# Redesigning an antibody Fv against a bacterial chaperone

The target is a chaperone sequence from Gammaproteobacteria: MKKTPLEEAIYAVGSARALAERIGVTSMAITQWKRRGVPAHRVHSIVAACSGAVSAQDLRPDIFRAAMTT

The starting antibody Fv is: VH: EVQLVQSGAEVKKPGASVKVSCKASGYTFTYSHIHWVRQAPGQGLEWIGGIAPLFGTIKYRQKFQGRVTMTADTSTSTVYMELSSLRSEDTAVYYCARYPVRFGGRPYTRGLDVWGQGTLVTVSS VL: DVQVTQSPSSLSASVGDRVTITCRSSQSLDEDDSDMDLSWYLHKPGKAPQLLIYEISTRASGVPDRFSGSGSGTDFTLTISSLQPEDFATYYCMQDLNMILTFGQGTKVEIK

Backbone model:
């Protein structure tokens, strides 16, 4: 099956540990998010930590919607 | 037009070091990892290590830990691999290859999709 | 450490034959915590390796449709449906786990 957006962020940075360090959480938190979903309040931290490899809409499309422009 | 161009062949004596360069062009350098893979005569492909230039993440195969150093220079879009304490069994063709990562929501190839031309390193007394 | 074993180590075949190469990993790609992936490469003497299949079954750009990949868990297969003269080469599977890459030992496909 294709990779989730969180897994794509992990791949971009190189490991779950490296991503966790850039966010300021434990790698256990990353493991929990893989199973339970990304918490809404962590979405922007993940986007920043992976330098935009994935977007907020990628991580939580139920909360964040891509802007419609002309 | 995506290219990885490596430095030329090297002949070294045992105990010396070699530094091979890999210059990338035709894509956003920081949106991929670069991996180094070698093939000794009569042997299969062997992964040495990889670097994520944007994030500074580096992974080495344990066998090479302590003898290999990888660096990236984003201003020249170049990755370097230095292997020290060379032995005759380090004689091989060394390749760099890119592993694209997703940026901007567009799908990318999830594998070593572009390879350098290879650099022959010969270690002989 | 992850171990990746290919079977067979070599085979002889004729143009037009269906060829099957298997790859077995010591670690399952179906584990919930796993960021593992599997890809296939073709390598001819004097040339750089070439990506054939990534994400188990997706053909890379420019790869003919006679090449297909399948599998799950620990067992994966590369199939060449009708072998062509340019397909005589050594084939490698590769497992990726969190930026750590592991190649199988290779399968040499020779002309009969």

Binder residues are marked HC (heavy chain) or LC (light chain) and numbered sequentially along each chain; unmarked residues belong to the target. All structures and binding changes are computed, not measured experimentally.

The site centres on the helix bearing Glu8, Tyr11 and Ala12. HC His33 and HC Thr57 hydrogen-bond to its backbone, while HC Phe55 packs between its end and Cys50. The third heavy-chain loop reaches Glu8, Tyr11, Ala53 and Asp58, and the first light-chain loop faces Lys3, Lys34 and Arg35.

Each variant is built from and compared with the reference, the best design so far.

## Variant 1: HC Val101Trp and LC Asp32Ser

Combining HC Val101Trp with LC Asp32Ser is predicted to be severely damaging. In the reference, the valine packs against Ala12 and the aspartate forms a salt bridge with Arg35. The variant cannot be placed reliably on the target. Tryptophan may crowd the helix, but this pair alone cannot assign the blame.

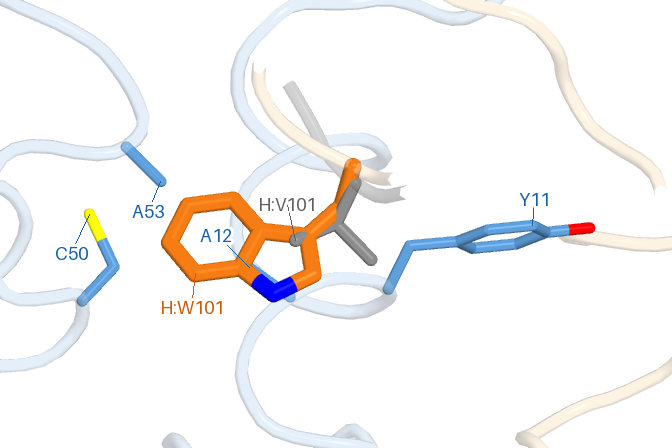
HC Val101Trp laid onto the reference pose near Tyr11 and Ala12, with the old side chain gray, the new one orange and target residues blue. The close-ups each come from a single predicted structure, whose polar contacts are dashed; a bond that most other predictions lack is treated as absent in the text.

## Variant 2: HC Arg102Gly and LC Asn98Asp

HC Arg102Gly with LC Asn98Asp is predicted to be tolerated, without a gain, so the reference stands. Glycine gives up the arginine's packing on Glu8 and salt bridge to Asp58, while the new aspartate rests against Ser15. Elsewhere, LC Met99 gains a backbone hydrogen bond with Gly14, and LC Asp96 loses its hydrogen bond to Tyr11. Gains and losses may cancel.

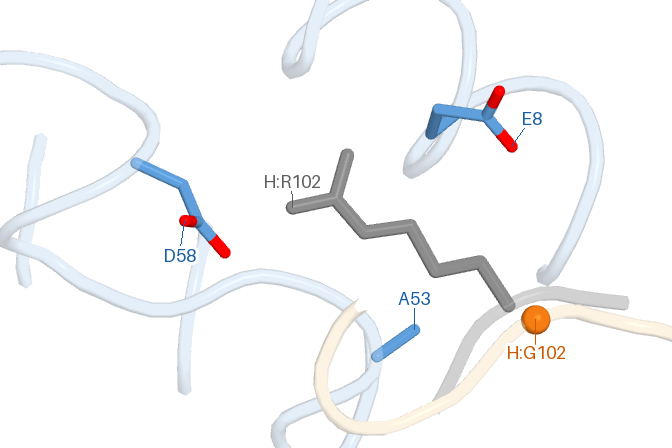
HC Arg102Gly with Glu8, Ala53 and Asp58.

## Variant 3: HC Phe55Met

With HC Phe55Met, predicted affinity decreases sharply. The phenylalanine lies against Ala12, Val13, Arg22, Cys50 and Ser51, whereas the methionine variant has no dependable binding geometry. Both residues are hydrophobic, so the patch probably needs the ring's broad, rigid shape as well.

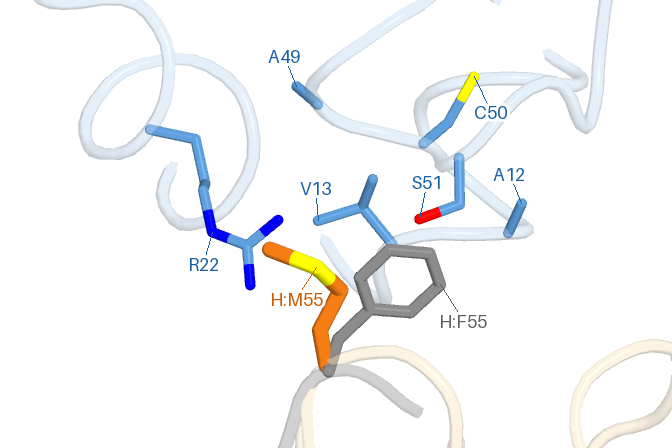
HC Phe55Met among Ala12, Val13, Arg22 and Cys50.

## Variant 4: HC Arg110Tyr

The HC Arg110Tyr variant is predicted to bind worse. Arginine packs against Lys3 and Tyr11 and pairs with Glu8; where tyrosine would sit is uncertain. A neutral ring cannot form that salt bridge, whose value may outweigh the arginine's repulsion from Lys3.

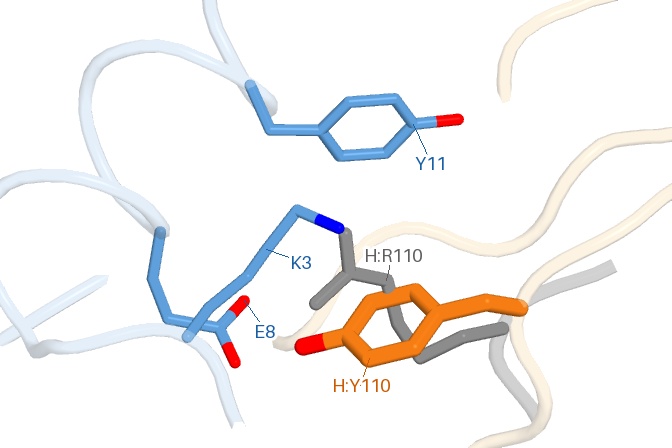
HC Arg110Tyr with Lys3, Glu8 and Tyr11.

## Variant 5: LC Asp32Ser and LC Asp35Tyr

The variant carrying LC Asp32Ser and LC Asp35Tyr outperforms the reference in silico, and both replacements are carried forward. The salt bridges to Arg35 and Lys34 disappear, and serine makes no lasting contact. Tyrosine, however, packs against Lys3 and removes a negative charge near Glu7. HC His33 and HC Thr57 gain packing on Ala12 and Gly14 respectively, while LC Met99 loosens from Gly14. New packing and reduced repulsion plausibly repay the lost ion pairs.

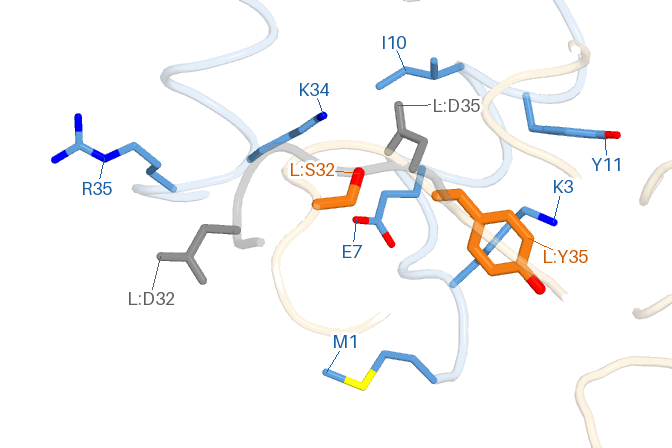
LC Asp35Tyr and LC Asp32Ser near Lys3, Glu7, Lys34 and Arg35.

## Variant 6: HC Phe55Glu and HC Arg110Lys

Together, HC Phe55Glu and HC Arg110Lys greatly decrease predicted affinity. No reliable complex emerges. Glutamate puts a charge where the ring covered Ala12 and Val13, and lysine, though still positive, may not reproduce the arginine's pairing with Glu8. Either could contribute.

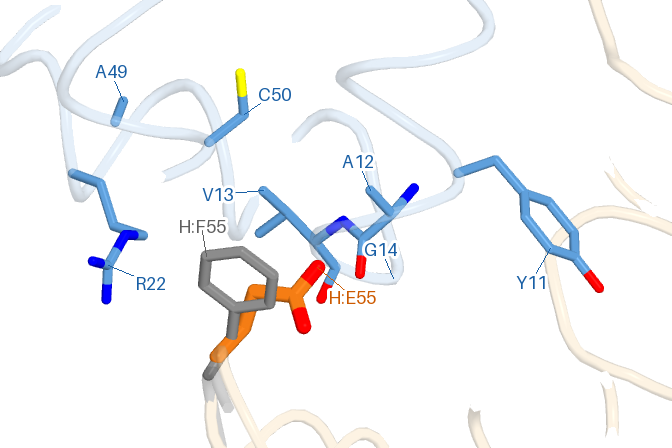
HC Phe55Glu laid onto the reference pose near Ala12, Val13 and Arg22.

## Variant 7: HC Val101Trp

On its own, HC Val101Trp is predicted to be highly damaging. Valine fits against Tyr11 and Ala12, and with tryptophan the Fv finds no convincing placement. The indole is probably too large for this space, which could also account for variant 1.

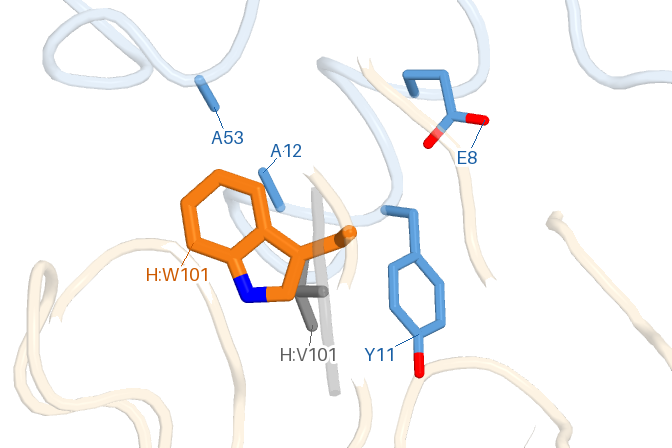
HC Val101Trp with Glu8, Tyr11, Ala12 and Ala53.

## Variant 8: HC Phe103Tyr and LC Tyr35Asp

With HC Phe103Tyr and the reversion LC Tyr35Asp, the Fv underperforms in silico by a wide margin. In the reference, the phenylalanine covers Ser51, Gly52 and Ala53, and the light-chain tyrosine meets Lys3. The new contacts are unresolved. The added hydroxyl may fit poorly, or the restored aspartate may repel Glu7 again.

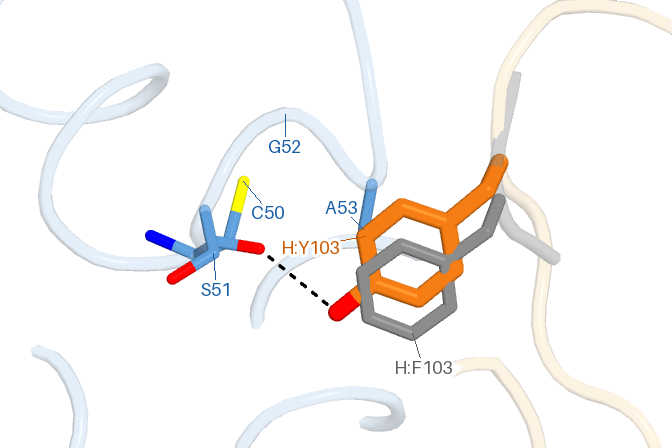
HC Phe103Tyr beside Ser51, Gly52 and Ala53.

## Variant 9: LC Asn98Gln and LC Met99Asp

An Fv bearing LC Asn98Gln and LC Met99Asp is predicted to bind far worse. Both original residues only graze Tyr11 and Gly14, and the variant has no trustworthy pose, so contacts do not explain the size of the loss.

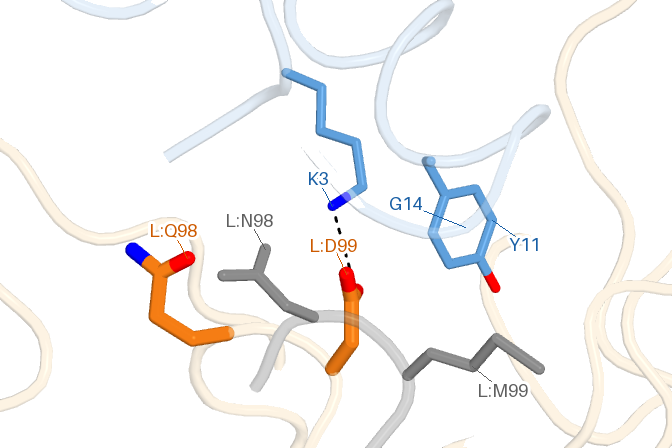
LC Met99Asp and LC Asn98Gln near Lys3, Tyr11 and Gly14.

## Variant 10: HC Tyr99Ile

HC Tyr99Ile is predicted to be advantageous and joins the reference. The original ring packs against the target's Tyr11, which isoleucine only brushes. Reduced contact does not itself explain the gain; perhaps the smaller side chain lets the third heavy-chain loop settle more comfortably.

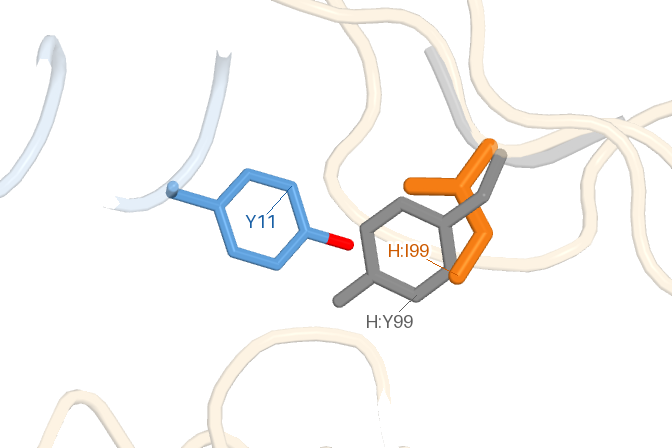
HC Tyr99Ile beside the target's Tyr11.

## Variant 11: HC His33Leu and HC Arg102His

Pairing HC His33Leu with HC Arg102His decreases predicted affinity steeply. The complex becomes uncertain. Leucine cannot supply the side-chain hydrogen bonds to the backbone of Tyr11 and Ala12, and histidine is a poor substitute for arginine opposite Asp58. Since variant 2 tolerates losing that arginine, suspicion falls on the leucine, though it is not tested alone.

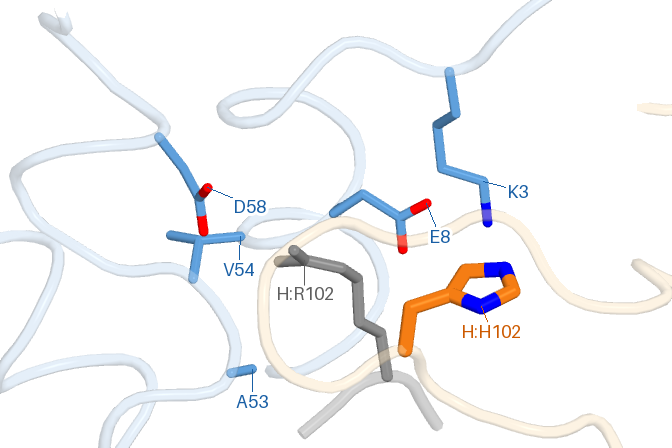
HC Arg102His with Glu8, Ala53, Val54 and Asp58.

## Variant 12: HC Phe55Glu and HC Arg110Trp

The combination of HC Phe55Glu and HC Arg110Trp underperforms heavily in silico. It removes both the ring beside Val13 and the positive partner of Glu8, and no credible pose remains. The result agrees with the separate losses in variants 3 and 4.

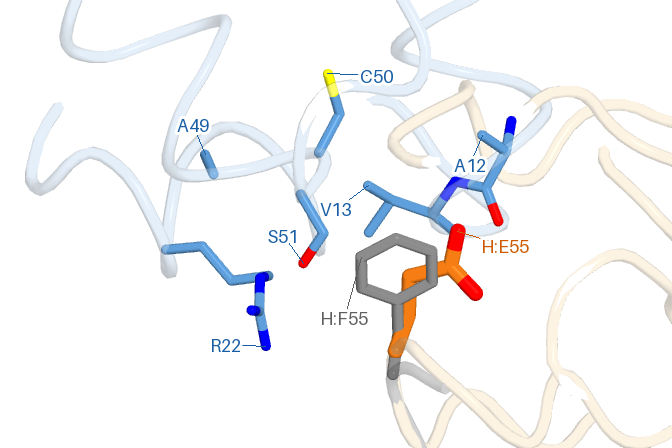
HC Phe55Glu laid onto the reference pose among Val13, Arg22, Cys50 and Ser51.

## Variant 13: HC Gly104Tyr and LC Asp37Lys

With HC Gly104Tyr and LC Asp37Lys, the design is predicted to bind worse. Despite its bulk, tyrosine merely skims the loop around Gly52, much as glycine does, and neither residue at LC position 37 steadily touches the target. LC Met99 regains packing on Gly14, but HC Arg102 loses its packing on Glu8, suggesting a disturbed heavy-chain loop.

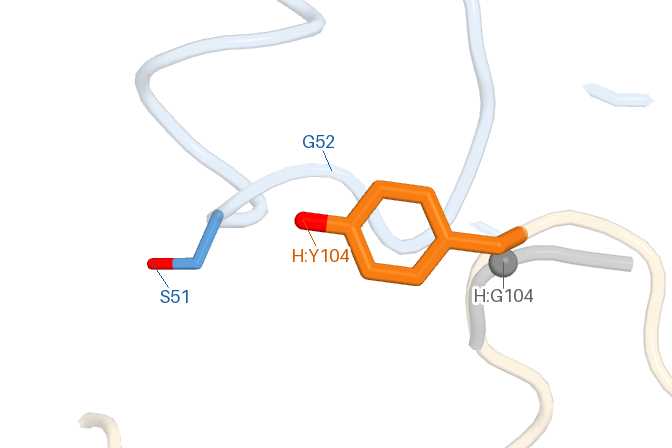
HC Gly104Tyr beside Ser51 and Gly52.

## Variant 14: HC Phe55Val and HC Arg110Leu

HC Phe55Val plus HC Arg110Leu is predicted to be strongly damaging. Valine reaches only Val13 of the ring's former patch, and leucine offers nothing in place of the Glu8 salt bridge. The Fv shifts, costing HC Phe103 its packing on Gly52 and Ala53, and HC Tyr108 its hydrogen bond to Glu8. The original pair probably helps fix the orientation.

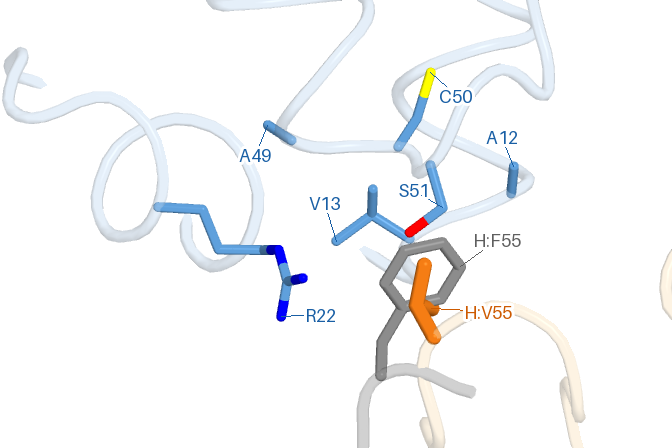
HC Phe55Val among Ala12, Val13, Arg22 and Cys50.

## Variant 15: HC Phe103Val and LC Asp37Thr

With HC Phe103Val and LC Asp37Thr, predicted affinity increases, and both are kept. Valine touches Gly52 and Ala53 more lightly than phenylalanine, and threonine, like aspartate, has no stable target contact. The gains appear elsewhere: HC Arg102 packs against Val54, HC Tyr108 against Glu8, and LC Leu29 forms a backbone hydrogen bond with Met1. The benefit seems indirect and cannot be assigned to either replacement.

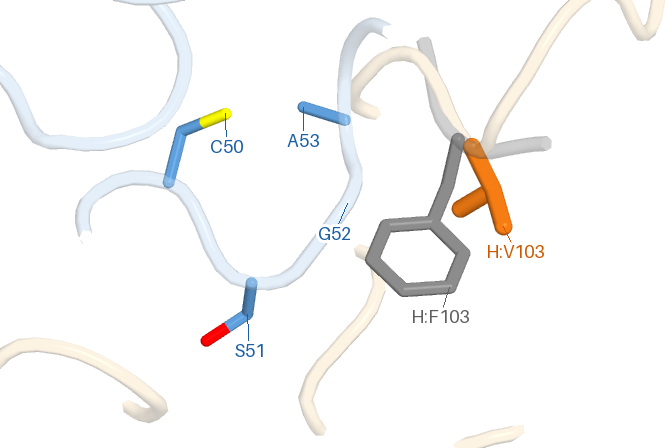
HC Phe103Val beside Ser51, Gly52 and Ala53.

## The resulting design

Variant 15 is the best overall and is predicted to bind far better than the starting Fv. It carries HC Tyr99Ile, HC Phe103Val, LC Asp32Ser, LC Asp35Tyr and LC Asp37Thr.

Its sequence is: VH: EVQLVQSGAEVKKPGASVKVSCKASGYTFTYSHIHWVRQAPGQGLEWIGGIAPLFGTIKYRQKFQGRVTMTADTSTSTVYMELSSLRSEDTAVYYCARIPVRVGGRPYTRGLDVWGQGTLVTVSS VL: DVQVTQSPSSLSASVGDRVTITCRSSQSLDESDSYMTLSWYLHKPGKAPQLLIYEISTRASGVPDRFSGSGSGTDFTLTISSLQPEDFATYYCMQDLNMILTFGQGTKVEIK

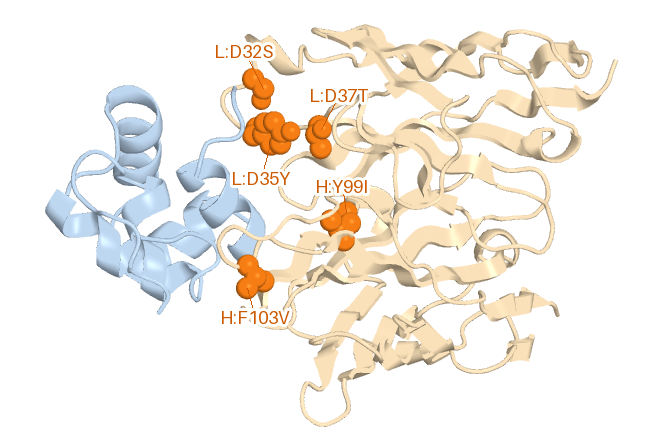
The final complex, with the target pale blue, the binder pale orange and side chains that differ from the start as orange spheres.

## What this target wants from a binder

The predictions favor a close fit around the Glu8 to Val13 helix. Single replacements support a phenyl ring at HC position 55, compact aliphatic residues at HC positions 99 and 101, and arginine at HC position 110 opposite Glu8. HC His33 appears to matter as a hydrogen-bond partner for the helix backbone, though that evidence comes from a paired replacement.

Other pairs favor valine at HC position 103 and a less acidic first light-chain loop, with LC Tyr35 packing on the target's N-terminus and Glu7. Not every salt bridge needs preserving: those to Lys34 and Arg35 are given up in a variant predicted to bind better.

The predictions argue against losing the HC Phe55 ring or HC Arg110 and against great bulk at HC position 101. More tentatively, they disfavor enlarging HC Gly104 or placing an acid at LC position 99.